The target is a DUF402 domain-containing protein.

Target sequence: MSSDVVRVVYRKYDGSAHRDYPARRLTEDEVGVWLGVPRGTESIYHGRPSVEQIPFVLLVPREQWWTCMFNPPPRTSEVYCDIASPARWEDESTVHLIDLDLDVVRRRATGLVELRDEDEFAEHRARYGYPEDVVESAWAAARWLQDALGDGTEPFASAYRKWLALVC

Starting binder sequence: FDEPALVPEVHRRIERRLKKSHPGSSDEKIREVASLIMTSLMSRVASGKASYSDRDQDDAEAAYEPLI

Predicted starting complex, target first:
Amino acid sequence: MSSDVVRVVYRKYDGSAHRDYPARRLTEDEVGVWLGVPRGTESIYHGRPSVEQIPFVLLVPREQWWTCMFNPPPRTSEVYCDIASPARWEDESTVHLIDLDLDVVRRRATGLVELRDEDEFAEHRARYGYPEDVVESAWAAARWLQDALGDGTEPFASAYRKWLALVC
Amino acid sequence: FDEPALVPEVHRRIERRLKKSHPGSSDEKIREVASLIMTSLMSRVASGKASYSDRDQDDAEAAYEPLI
């Protein structure tokens, strides 16, 4: 398989499976790696496969504590950011992330930005023993995204749209 | 579906989100709508057309929001 296919692997902090799916490398820029996930992609969520009915673009930034899914209509979430440990590239074709529960989401219909799953974060912090620096980094990323998703910050404002058009 | 802990967690998460977004709705109404959402989502997951991921949950919730 050539260099265009990237396997995206999220695990929970305890190492258990979270998400796993193939993507197509679209580009790499100053922010990070842009990946396309077309309709028909088989993705695995907590060990259960399903077929993606709606394509999306994933942005994997360098050294940031988030990843971002950009979704076309009819997805209710326009921009969906997972708080995750900084991406670890095993090689050019496999990226690993640790999901840290918090999500920051921009709703398509209203433009409202919502922080989610604070209670799940608190539960997993206790259960998995998140180190203080992980907790601080996760919250810093979440707070930054709460502003950035709604205040005109790129690539969340409009720059993602050309990449999203390529997978639709 | 053979992850028994995931389904109750998703159902509980749906209820929590509905209570947060609709604080004026009765607990009975919240439970009724959450059950409809969960039944719809479970059907789509069983057919392989959805997952219990947050995006699929969001879309399922939006379809039933007018009932609440």

All structures and binding outcomes here are computed predictions, and experiments could show something different.

The predicted verdict on S51F is reduced binding. In a binder loop, Ser51 rests against target Tyr45, and phenylalanine keeps that contact while also reaching target Ser43 and Ser50. Binder Tyr52, however, trades its packing against Tyr45 for a backbone hydrogen bond, suggesting that the ring unsettles the loop.

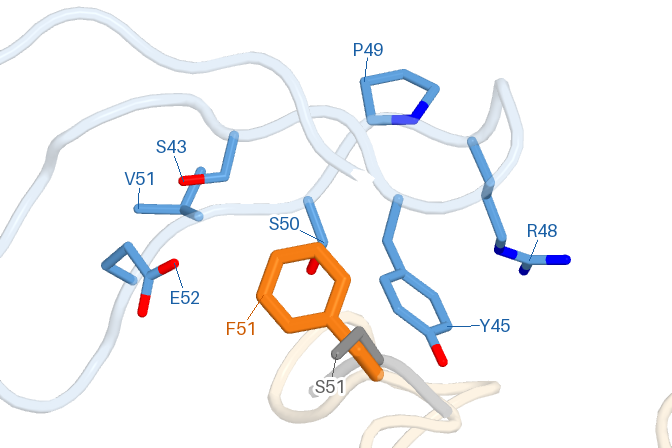
S51F near target Ser43, Tyr45 and Ser50, with the old side chain in gray, the new one in orange and target residues in blue. Each close-up shows one of several predicted models, with close polar atoms joined by dashes; the text goes by what most predictions agree on, which may be fewer bonds.

When D59Y is applied, binding is expected to weaken sharply. Asp59, in the binder's third helix, forms a salt bridge with target Arg75 and hydrogen bonds with the side chain and backbone of target Thr76. Tyrosine instead lies against target Ile54 and Pro74, apparently a poor substitute for those polar contacts.

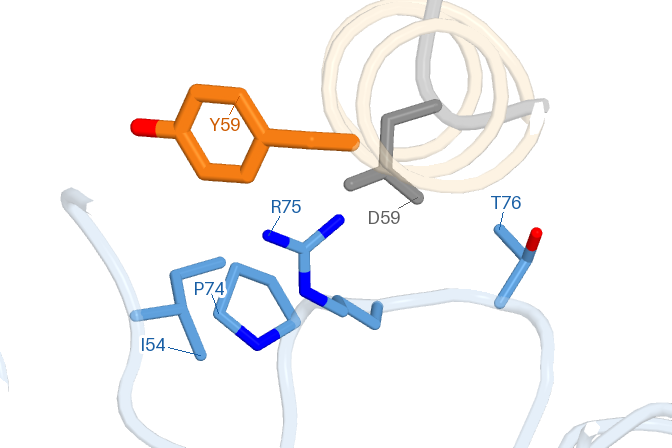
D59Y beside target Ile54, Pro74, Arg75 and Thr76.

Against the running best, still the starting design, the G48S variant loses on predicted affinity. The backbone of binder loop residue Gly48 hydrogen bonds to that of target Val51, whereas serine finds no stable partner. Binder Tyr52 and Ser53 also lose their packing with target Tyr45. Glycine may allow a backbone shape that serine disfavors.

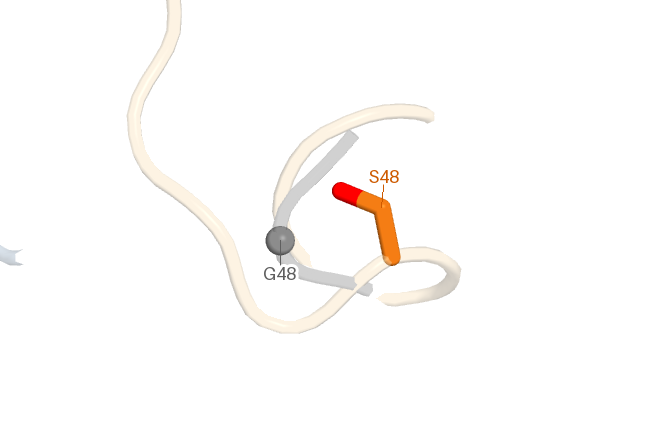
G48S, with no target residue near enough to be drawn.

The computed verdict on A50T is reduced binding. Ala50, in the same binder loop, only grazes target Ser50, while threonine hydrogen bonds to the backbone of target Pro49. That gain may be outweighed by losses nearby, including the packing of binder Val45 with target Arg48 and of binder Tyr52 with target Tyr45.

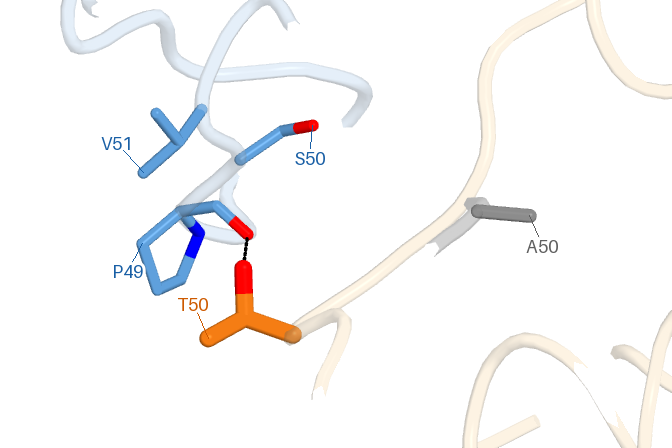
A50T near target Pro49, Ser50 and Val51, with the old binder overlaid on the new pose.

With K49N applied, predicted binding stays about the same. Binder loop residue Lys49 leans on target Gln53, which the shorter asparagine only brushes. That contact seems to contribute little, and the change is not kept.

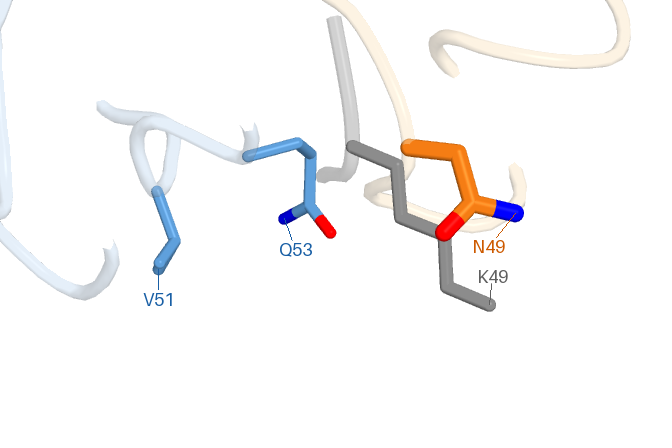
K49N beside target Val51 and Gln53.

Against the running best, the D56Q variant loses heavily on modelled affinity. Asp56, in the binder's third helix, makes a salt bridge with target Arg75, but neutral glutamine hardly meets it. The lost charge pairing is the likeliest cause, although the hydrogen bond from binder Asp54 to target Tyr80 also disappears, along with some packing.

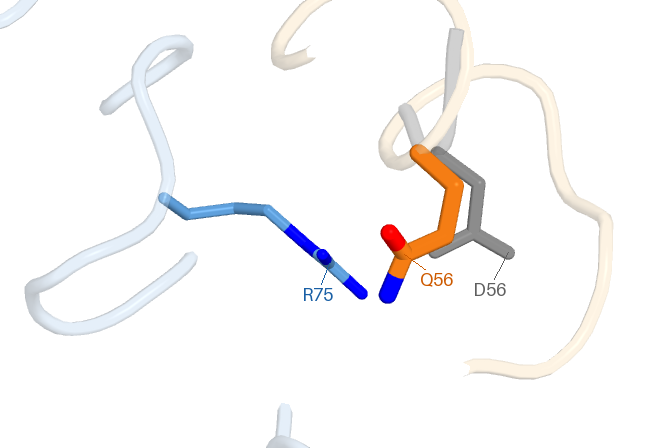
D56Q beside target Arg75.

The verdict on S51V is a large drop in predicted binding. Valine moves this binder loop position from target Tyr45 to target Ser50, and binder Val45 comes away from target Arg48. Since phenylalanine also fares worse here, the position appears to prefer small, polar serine to a hydrophobic side chain.

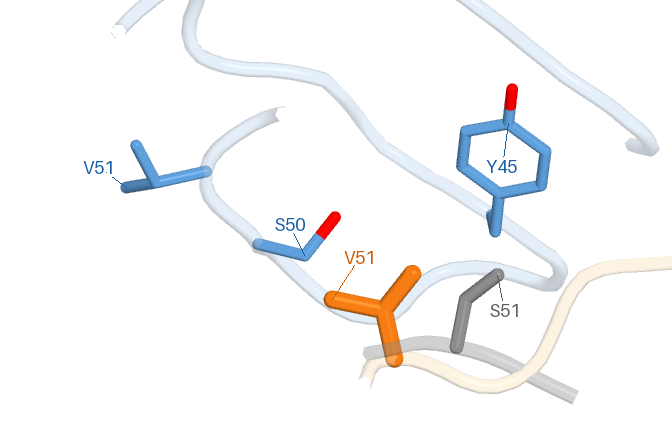
S51V near target Tyr45, Ser50 and Val51.

When D59K is applied, contact with the target is predicted to weaken greatly. The variant cannot be placed reliably on the target, so its new contacts are unknown. As with tyrosine, the binder gives up the carboxylate that holds target Arg75 and Thr76, and lysine may also repel the arginine.

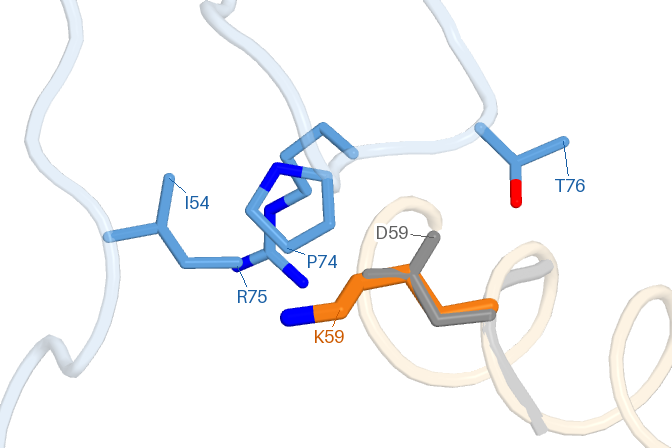
D59K overlaid on the earlier design's pose, near target Ile54, Pro74, Arg75 and Thr76.

The S53I variant wins on predicted affinity and becomes the running best. Serine and isoleucine both sit against target Tyr45 from this binder loop position, but isoleucine plausibly offers the ring more nonpolar surface. New contacts from the binder's first helix may help too: Arg12 and Arg16 pair with target Glu123, and Arg13 hydrogen bonds to target Tyr45.

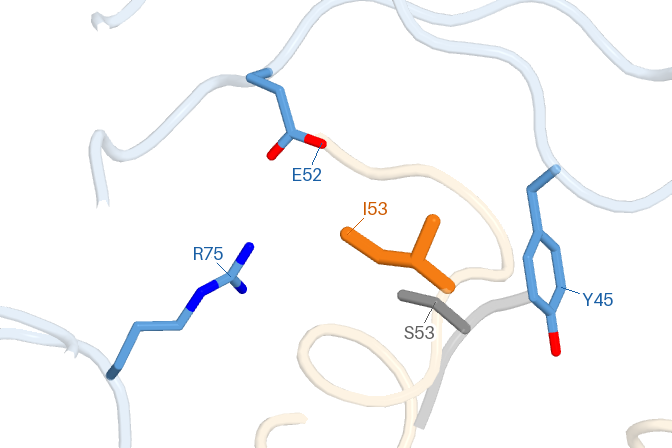
S53I near target Tyr45, Glu52 and Arg75.

The modelled verdict on E3W is greatly reduced binding. Glu3, in the binder's opening loop, forms a salt bridge with target Arg48, while tryptophan merely lies against it. The first-helix contacts that arrived with S53I also vanish, so the charge pair may help position that helix.

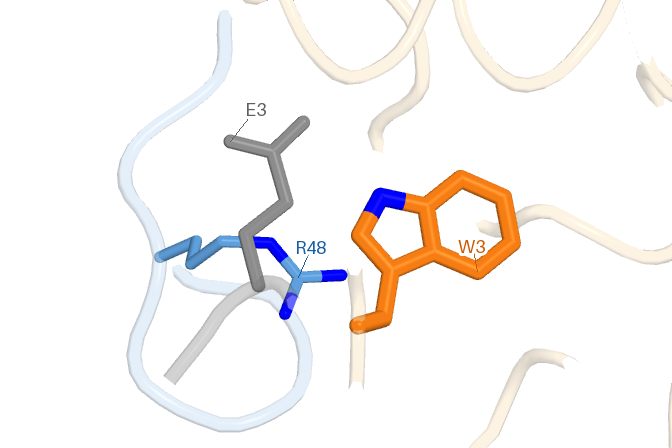
E3W beside target Arg48.

When R55Q is applied, binding is expected to strengthen, and the change is carried forward. Arg55, in the binder's third helix, pairs with target Glu52 but sits close to the positive charge of target Arg75. Glutamine gives up the salt bridge and the contact with target Phe56, stays nestled against target Met69, Arg75 and Tyr80, and hydrogen bonds to target Arg19. A neutral amide probably suits this arginine-flanked site better than another positive charge.

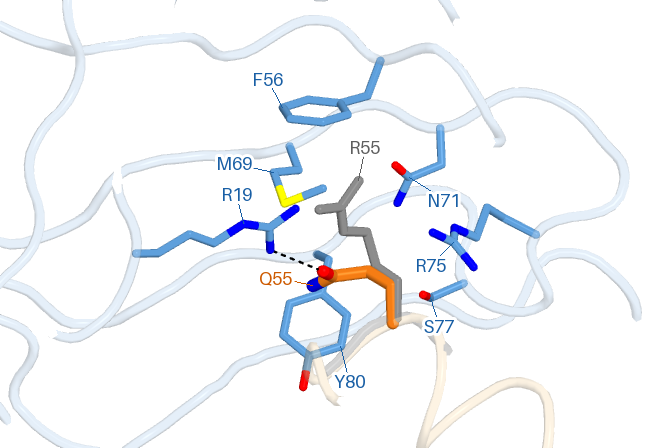
R55Q among target Arg19, Phe56, Met69, Arg75 and Tyr80.

Against the running best, the A62D variant loses by a wide margin on predicted affinity. Ala62, in the binder's third helix, touches target Thr76. Aspartate keeps that contact and adds a salt bridge with target Arg107, so the contacts do not readily explain the loss.

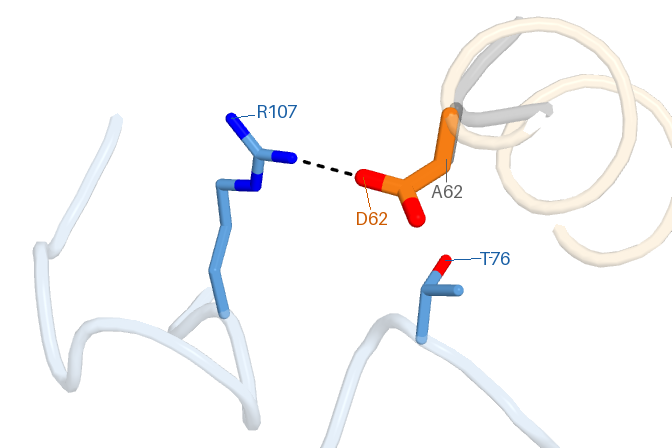
A62D beside target Thr76 and Arg107.

The computed verdict on E9R is essentially unchanged binding. Glu9, in the binder's first helix, lies near the like charge of target Glu120, whereas arginine hydrogen bonds to target His46. The exchange looks favorable, but binder Arg17 now approaches target Arg116, which may offset it. The binder keeps Glu9.

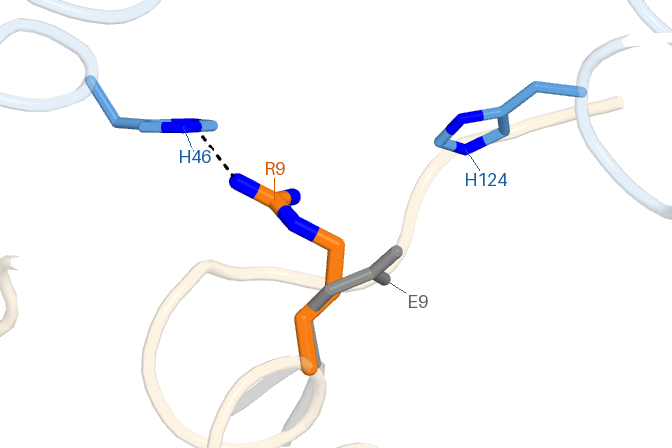
E9R near target His46 and His124.

With I68L applied, predicted binding persists at about the same level. Neither side chain holds a lasting target contact from the binder's last position, which fits the lack of effect. The change is not kept.

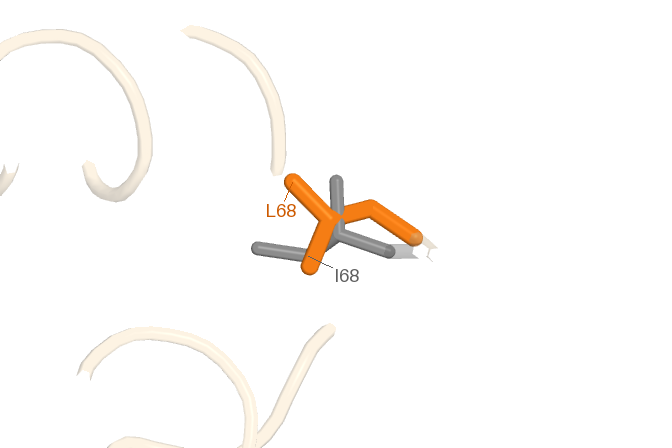
I68L, with no target residue within drawing range.

Against the running best, the R13Y variant falls far behind on modelled affinity. Arg13, in the binder's first helix, forms salt bridges with target Asp117 and Glu120. Tyrosine touches and hydrogen bonds to Asp117 but has no charge, and binder Leu6 also leaves target Tyr45 and His46. This acidic patch seems to need a positive partner.

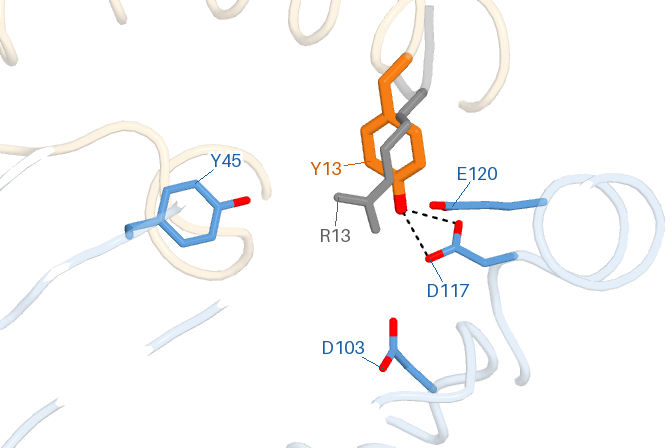
R13Y near target Tyr45, Asp103, Asp117 and Glu120.

The predicted verdict on D54K is improved binding, and it joins S53I and R55Q in the running best. Asp54, in the binder's third helix, rests on target Tyr80 but lies close to target Asp82 and Asp103. Lysine forms salt bridges with target Asp103 and Asp117 and hydrogen bonds to the backbone of target Asp101. The gain most likely comes from turning repulsion into attraction.

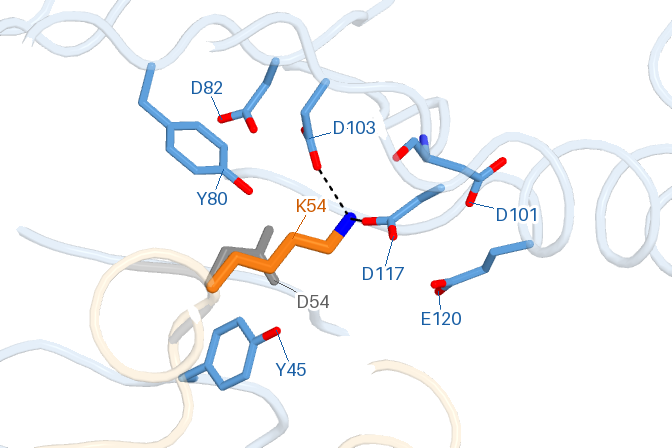
D54K among target Tyr80, Asp82, Asp101, Asp103 and Asp117.

When D59Y is applied to this newer running best, binding is again expected to weaken sharply. Tyrosine now rests against target Thr76, but the aspartate's hydrogen bonds to that residue and its salt bridge with target Arg75 are gone. The improvements elsewhere do not appear to make binder Asp59 dispensable.

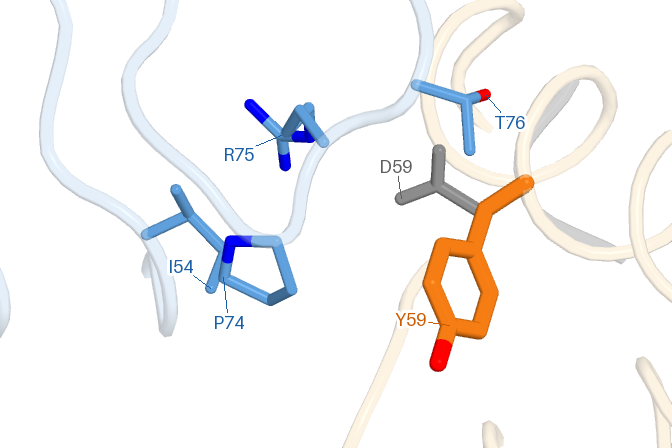
D59Y in the newer design, near target Ile54, Pro74, Arg75 and Thr76.

Against the running best, the D2T variant roughly ties on predicted affinity and is not kept. Asp2, in the binder's opening loop, has no consistent target partner, and threonine only skims target His46, so little seems to depend on this side chain.

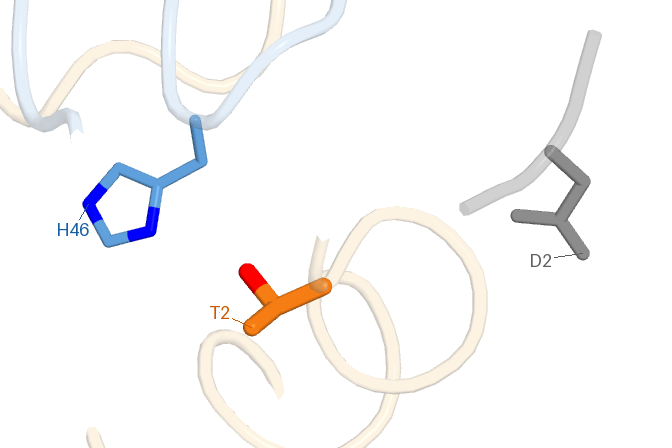
D2T near target His46, with the old binder overlaid on the new pose.

The modelled verdict on K49Y is reduced binding. In the running best, binder Lys49 scarcely reaches target Gln53, and tyrosine makes fuller contact. However, binder Gly48 loses its backbone hydrogen bond to Gln53, and binder Ile53 and Leu6 lose contact with target Arg19 and Tyr45, respectively. Since asparagine is tolerated here in the starting design, the ring's bulk may be what disturbs the loop.

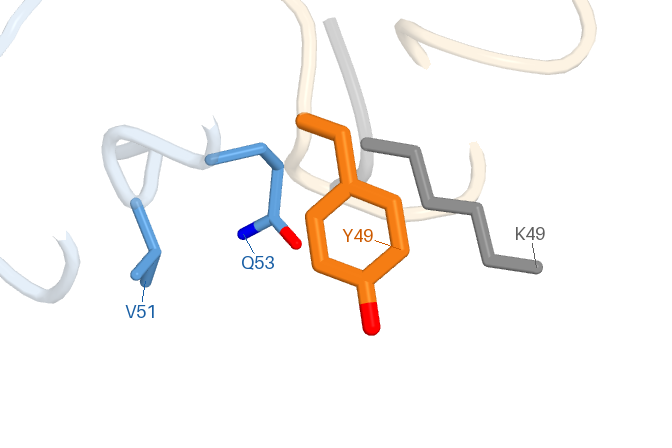
K49Y near target Val51 and Gln53, with the old binder overlaid on the new pose.

The best design overall carries S53I, D54K and R55Q. It is predicted to bind far better than the starting design, and its interface is modelled with confidence.

Final binder sequence: FDEPALVPEVHRRIERRLKKSHPGSSDEKIREVASLIMTSLMSRVASGKASYIKQDQDDAEAAYEPLI

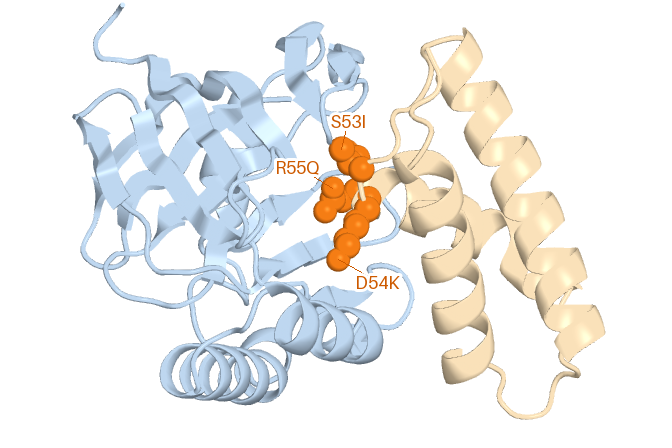
The final complex, with the target in pale blue, the binder in pale orange and the side chains from S53I, D54K and R55Q as orange spheres.

The predictions favor a binder that matches this target's charges patch by patch, especially along the binder's third helix. Binder positions 56 and 59 want aspartates facing target Arg75, with Asp59 also bonding to target Thr76. Binder position 54 does better with lysine toward target Asp103 and Asp117, and position 55 with neutral glutamine near target Arg19 and Arg75. Elsewhere, binder Arg13 should stay positive for the acidic patch around target Glu120, and binder Glu3 negative for target Arg48. In the binder loop that meets target Tyr45, the predictions favor hydrophobic isoleucine at 53 and the small residues Gly48, Ala50 and Ser51.

The binder changes to avoid are those that remove these matched charges, put an aromatic ring at 49, enlarge 48, 50 or 51, or replace Ala62 with aspartate. An added contact is not enough to justify a change, since several variants gain one and still lose predicted affinity.